Designing a minibinder against a bacterial YdhG-like protein

A cysteine lies on one strand of this target, a bacterial YdhG-like domain-containing protein, among the tyrosines, lysines and arginines that line the site. The binder is a 94-residue miniprotein. All structures here are computed, and every verdict rests on prediction rather than measured affinity.

Target sequence: MPKSAAKPGAPQKQPAKKPVNKKSGNKTQATSASVRAFIDAVADPAQRADAETILALMKAATGEEPAMWGPSIIGFGRYHYKYDSGREGEMCRIGFSPRKGQTVLYMIPGYEDVPDLMARLGKVKTGKSCLYIKKLADIDMAALRELIAQSLRVMDEKYPR

Starting binder: QVVLKNSDDKEAVEFPVTLDDGTEYYFRVYREDGEVYVEPLSGQDVTLYDVDATPIGSEDMDMVDFYFRDENGNTQRVLVFADLKTGTVDVSLA

Computed backbone of the complex, before any changes:
Amino acid sequence: MPKSAAKPGAPQKQPAKKPVNKKSGNKTQATSASVRAFIDAVADPAQRADAETILALMKAATGEEPAMWGPSIIGFGRYHYKYDSGREGEMCRIGFSPRKGQTVLYMIPGYEDVPDLMARLGKVKTGKSCLYIKKLADIDMAALRELIAQSLRVMDEKYPR
Amino acid sequence: QVVLKNSDDKEAVEFPVTLDDGTEYYFRVYREDGEVYVEPLSGQDVTLYDVDATPIGSEDMDMVDFYFRDENGNTQRVLVFADLKTGTVDVSLA
């Protein structure tokens, strides 16, 4: 296990270069890129099958057609955000991304308000809005449907339509 | 897997990305003039591209998606959920 006082892993202090590919005025947005092509390119057949299942679940829950959001996110619906900082744009209401070794689901409201549902869900890890699933076979699919529905209810309340 | 950098700079987080072979690369996500940036921290010769940053759920929480070429010439894709107010991150490889 890495030690909490791990000095060998500390970053070297050097003047950092400015980002070479900084996105300027470019936010994650829906693209014309093919969702089908993206899913078909998922190398692991089991993960590709899981992606098809999640695609169907989110399509059914939203009533929306999927779209690619940025290079890697399959998203459904959209909402408009405008923050006090002046940051403004659109984002999908719910989405997912097949990643190496796991599939990440994005539920913007997060999971802190549904601990009993999370306890039923199965083998997952969470971040704030991220849900990390290695395989759907480890997941209570009824609990997942409930979680998706709950997330969309919260989104509908905060961002009507 | 996630490393929180303690900093007085509420507009930045730093984190490692560990590849399957144990090689580590270090990056910084920061905000400047209302825009979000990614940069490498080490003396490693790392080229970033296709950087995308989008607020998610709040103005201080960003979903950052970027690619880099590792020292073996392989393209790596990184997803970072960065909370620039609290200095916390969640990092995963594609």

Each variant is built on the best design so far and compared with it. Mutations always refer to the binder.

The first variant is A53V/F81E. Ala53 grazes the target's Lys23 and Arg87, while Phe81 rests against its Tyr106, Ser129 and Cys130. The pair is predicted to boost binding greatly, and both mutations are carried forward. Val53 remains peripheral, but Glu81 forms a salt bridge with target Arg99 and a hydrogen bond to Tyr106, still touching Cys130. Binder Asp90 also engages target Gln102 and Lys125. A carboxylate plausibly suits this basic, polar patch better than a phenyl ring, although neither mutation is tested alone.

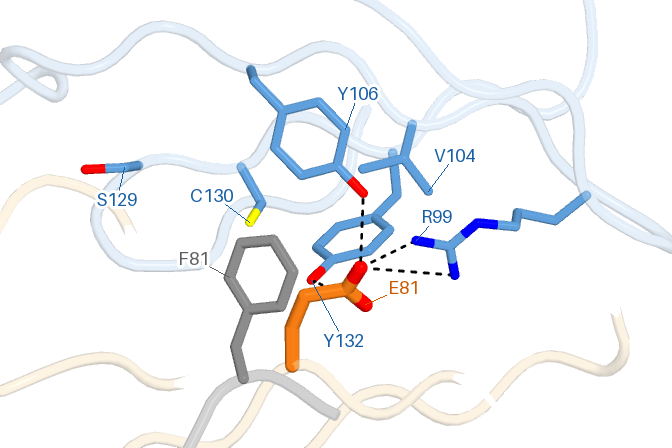
F81E near target Arg99, Tyr106 and Cys130, with the old side chain gray, the new one orange and target residues blue. These views use one predicted model apiece and draw its polar contacts as dashes; the text goes by what most predictions agree on, which may be fewer bonds.

Y26W/G34N changes two residues that have no steady contact with the target. The predicted effect is neutral, so neither is kept. Trp26 reaches target Pro8 and Asn34 meets Ser85, but these contacts apparently add little.

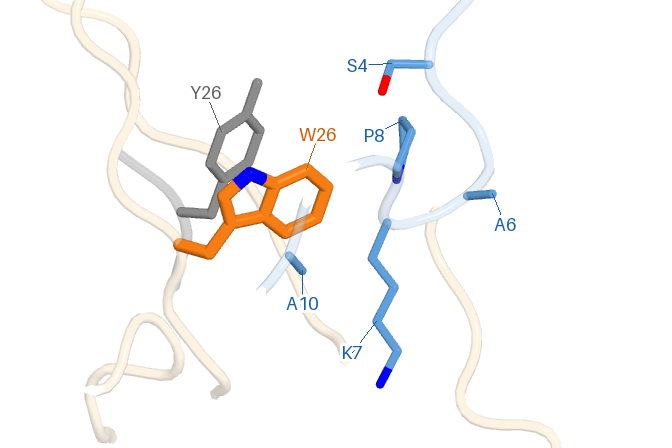
Y26W with target Ala6, Lys7, Pro8 and Ala10.

In D60S/D65E, both original aspartates form salt bridges, Asp60 with target Lys128 and Asp65 with Lys27. This variant is predicted to be deleterious. Ser60 only brushes Lys128, and Glu65 lies against Pro71 instead of pairing with Lys27. Binder Asp50 and Asp52 also lose hydrogen bonds to target Lys27. The lost charge pairs are a likely cost, though the two mutations cannot be separated.

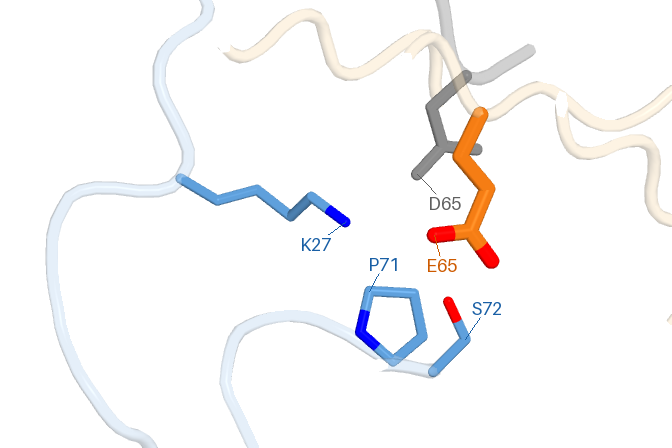
D65E with target Lys27, Pro71 and Ser72.

Y26W on its own replaces a tyrosine that lacks a steady partner. Affinity is expected to stay about the same, and the tyrosine is retained. The larger ring touches target Pro8 and Gly9, in an N-terminal stretch that may be too flexible to reward extra contact.

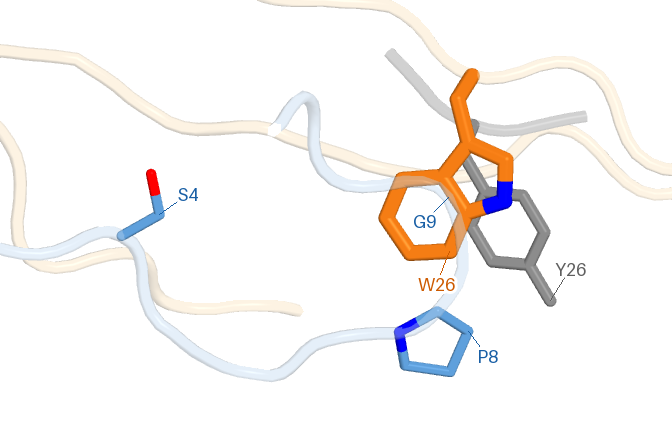
Y26W with target Ser4, Pro8 and Gly9.

D52F replaces an aspartate that hydrogen-bonds to the backbone of target Asn26 and Lys27. The mutation is predicted to diminish binding. Phe52 contacts Asn26 and Pro71, the binder settles differently, and its Thr54 loses contact with target Asn26 and Thr28. A phenyl ring cannot take over the carboxylate's hydrogen bonds, which probably explains the loss.

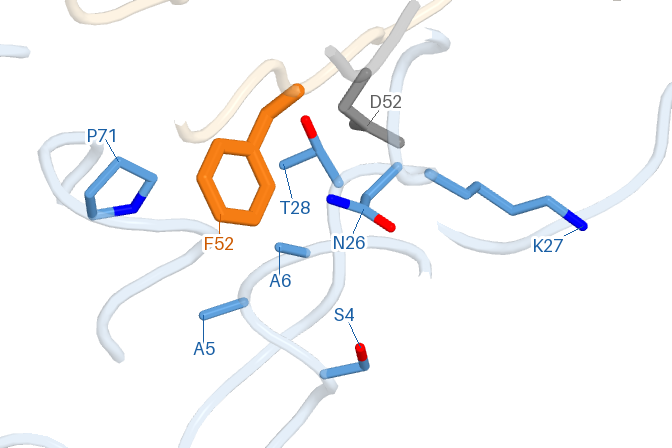
D52F with target Asn26, Lys27, Thr28 and Pro71.

Next comes V51A/L93K. Val51 skims target Val20, Asn21 and Lys22, and Leu93 makes a backbone-to-backbone hydrogen bond with target Lys100. The predicted effect is negative. Ala51 gains a backbone hydrogen bond to Ser24, but Lys93 hardly meets Lys100, and the repositioned binder loses Asp52's bond to target Lys27. Placing one lysine beside another may be unfavorable, though either mutation could be responsible.

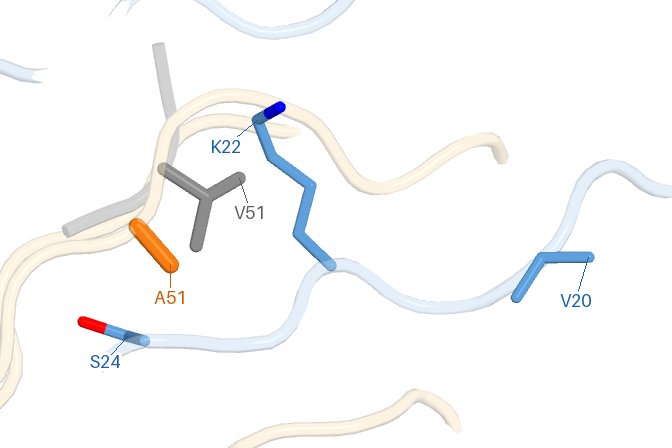
V51A with target Val20, Lys22 and Ser24.

R77E reverses the charge of an arginine that leans on target Pro71. It is expected to enhance affinity, and it joins A53V/F81E in the best design so far. Glu77 itself only grazes Pro71 and Ser72, but the binder moves, bringing its Glu81 against target Tyr132 while its Asp50 gives up a bond to Lys27. The benefit may be indirect, arising from this adjustment or from a better charge match with a lysine-rich target.

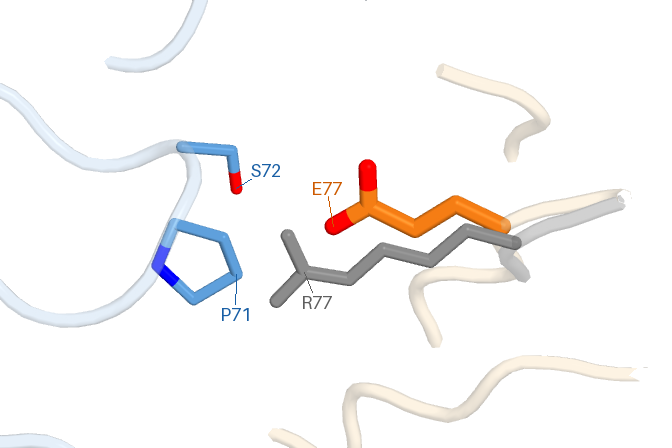
R77E with target Pro71 and Ser72.

D52F returns on this new background, where Asp52 hydrogen-bonds to the backbone of target Lys27 and Thr28 and to the Thr28 side chain. Again it is predicted to be deleterious. The ring sits by Asn26 and Pro71, and the displaced binder loses contacts with target Thr28, Tyr106 and Tyr132. Both results suggest that this loop needs a hydrogen-bonding partner.

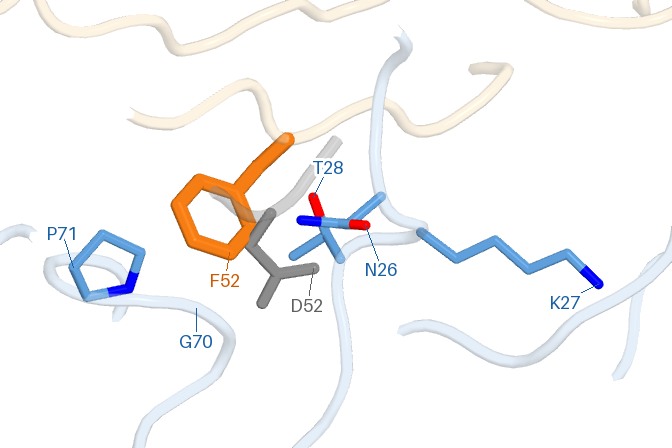
D52F with target Asn26, Lys27, Thr28 and Pro71.

G34N/G57L gives side chains to two loop glycines. Gly34 lies near target Ser85 and Arg87, while Gly57 lightly touches Tyr79, Tyr83, Ile108 and Lys158. The pair is expected to reduce affinity sharply. Asn34 hydrogen-bonds to the Ser85 backbone and Leu57 meets Pro109 and Lys128, but binder Ile56 leaves target Tyr106 and Glu81 leaves Tyr132. The new contacts seem a poor exchange for the old.

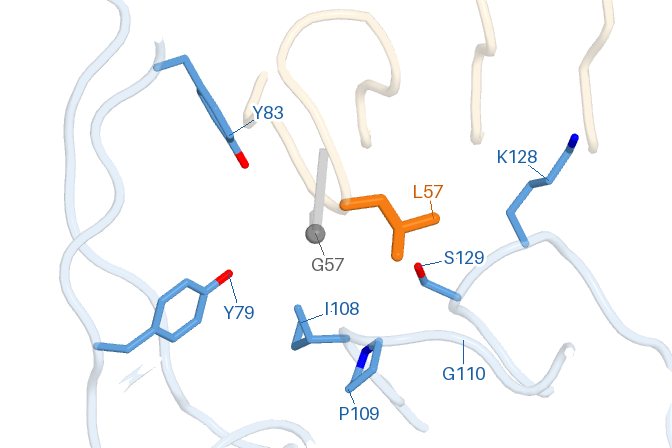
G57L with target Tyr79, Tyr83, Ile108, Pro109 and Lys128.

G57L alone alters just the glycine near target Tyr79, Tyr83 and Ile108. Its predicted effect is strongly negative, so the leucine is enough to cause such a drop. Leu57 contacts target Pro109, and the contacts with Tyr106 and Tyr132 again disappear. Glycine probably allows a close approach, or a loop conformation, that leucine cannot.

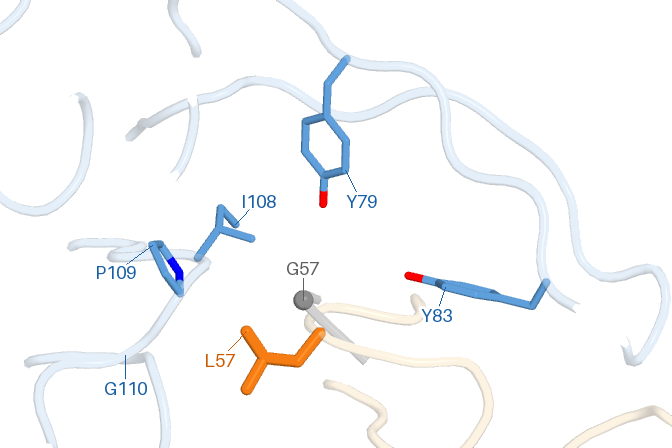
G57L with target Tyr79, Tyr83, Ile108 and Pro109.

L48K puts a charge in place of a loop leucine that just reaches target Val20. Binding is predicted to diminish greatly. Lys48 finds no steady partner, although binder Glu32 gains a salt bridge with target Lys18. The contacts do not explain the size of the loss; repulsion from the target's lysines is one possibility.

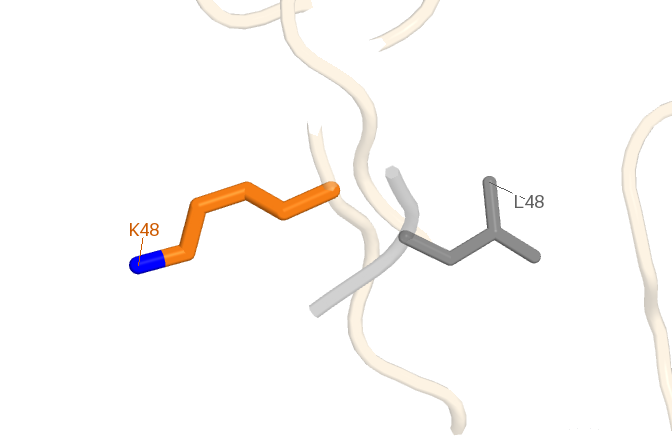
L48K, with the old binder laid onto the new pose and no target residue close enough to draw.

D90E lengthens an aspartate that hydrogen-bonds to target Gln102, forms a salt bridge with Lys125 and touches Tyr132. The change is predicted to be neutral and is not adopted. Glu90 preserves these interactions despite some movement of the binder, suggesting that either acid fits.

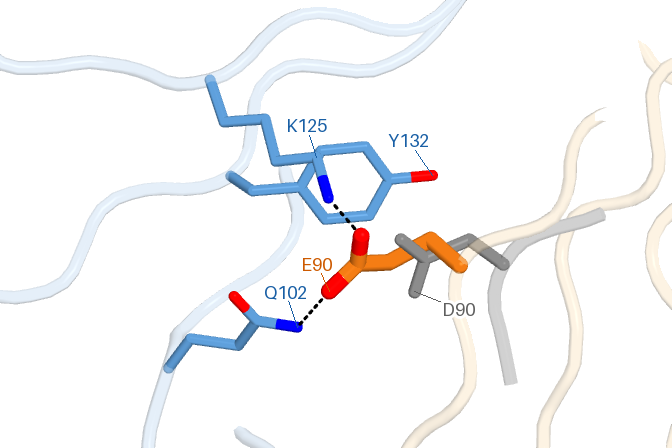
D90E with target Gln102, Lys125 and Tyr132.

T54P changes a strand threonine that hydrogen-bonds to target Thr28 and nestles against Met91. It is predicted to be highly deleterious. The complex cannot be modelled reliably, so no new contacts can be assigned. Proline lacks both the hydroxyl and the backbone amide hydrogen, and may distort the strand.

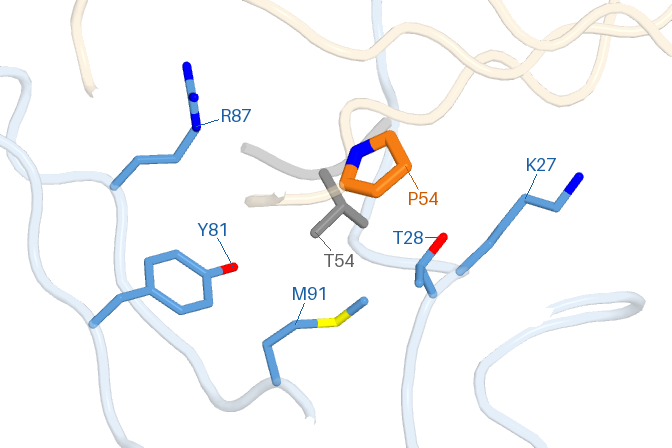
T54P with target Thr28, Tyr81, Arg87 and Met91.

In P40Y/D65K, the original residues make only glancing contact, Pro40 with target Lys18 and Asp65 with Pro71. A large reduction in affinity is expected. The binder shifts, Tyr40 has no steady partner, and Lys65 merely skims Pro71 and Ser72. These contacts explain little; added positive charge or a disturbed binder fold could be responsible.

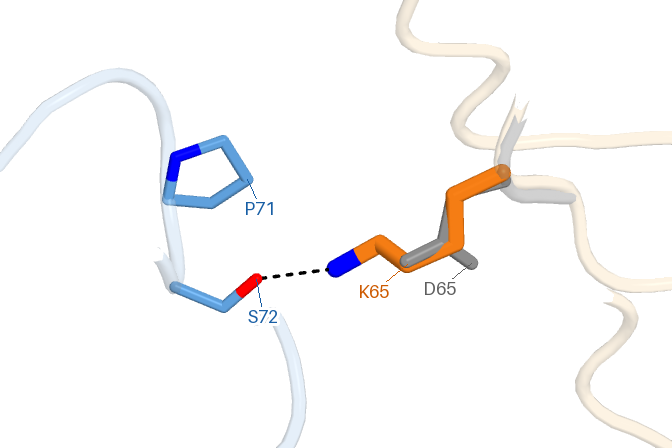
D65K near target Pro71 and Ser72, with the old binder laid onto the new pose.

T54M offers another replacement for the threonine beside target Thr28 and Met91. The predicted effect is negative. Met54 still touches both, but the hydrogen bond is gone, and as the binder moves its Glu81 parts from target Tyr132. Together with the proline result, this suggests that a small, hydrogen-bonding side chain fits best.

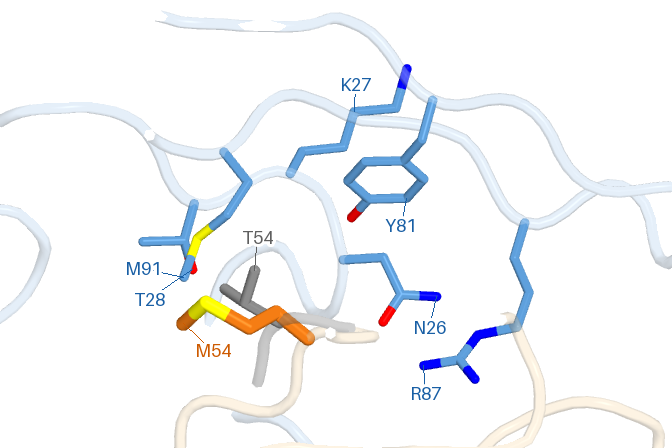
T54M with target Thr28, Tyr81, Arg87 and Met91.

Y30F removes the hydroxyl from a tyrosine that brushes target Lys17. Predicted binding is essentially unchanged, and Tyr30 stays. Phe30 makes similarly faint contact with target Ala16, so the hydroxyl appears dispensable.

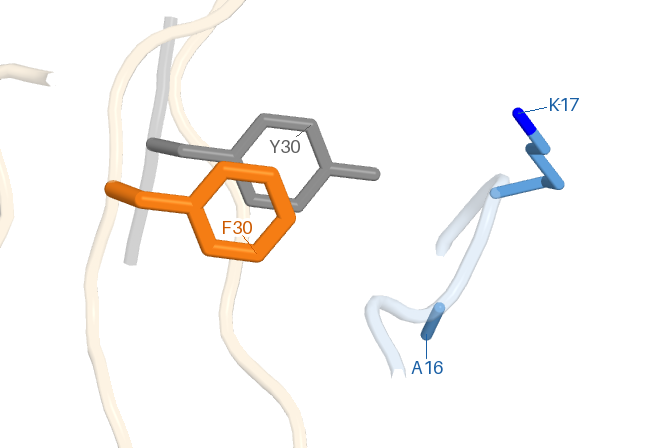
Y30F with target Ala16 and Lys17.

Y26W/G57L changes Tyr26, now against target Ala10, and the glycine near target Tyr83 and Ile108. The combination is predicted to diminish binding. Trp26 has no steady partner, Leu57 again meets Pro109, and the shifted binder loses contacts with target Thr28, Tyr106 and Tyr132. Leucine is the likelier cause, given how each mutation behaves alone.

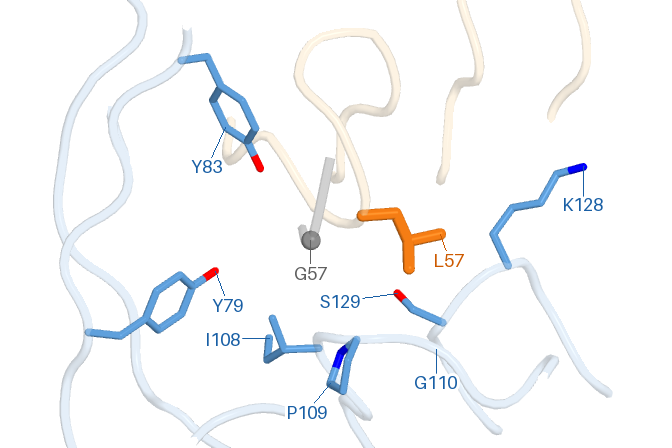
G57L with target Tyr79, Tyr83, Ile108 and Pro109.

The best design overall is A53V/R77E/F81E. It is predicted to bind far better than the starting binder, and its interface is modelled with confidence.

Final binder: QVVLKNSDDKEAVEFPVTLDDGTEYYFRVYREDGEVYVEPLSGQDVTLYDVDVTPIGSEDMDMVDFYFRDENGNTQEVLVEADLKTGTVDVSLA

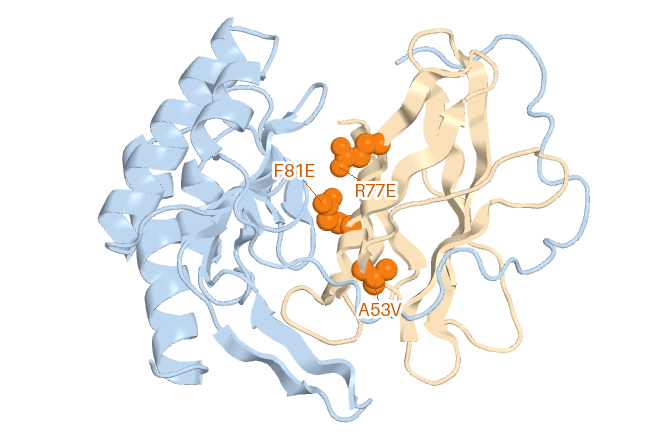
The final complex, with the target pale blue, the binder pale orange and side chains that differ from the start as orange spheres.

The predictions favor an acidic binder with well-placed hydrogen bonds. On one side, binder Glu81, introduced together with Val53, engages target Arg99, Tyr106 and Tyr132, while either aspartate or glutamate at binder position 90 serves target Gln102 and Lys125. On the other, binder Asp52 and Thr54 hold the target loop around Lys27 and Thr28, where small polar side chains are preferred. Binder Pro55 against target Tyr81 and Tyr83, and the salt bridges from binder Asp20 to Lys100 and Asp62 to Arg87, also support the modelled interface, though they are untested. Glycine is favored at binder position 57, and glutamate over arginine at 77.

The predictions argue against bulky hydrophobic residues at binder positions 52, 54 and 57, proline at 54 and lysine at 48. Every variant that adds a lysine fares worse, although only L48K isolates the effect. The aromatic swaps at positions 26 and 30 offer no predicted gain.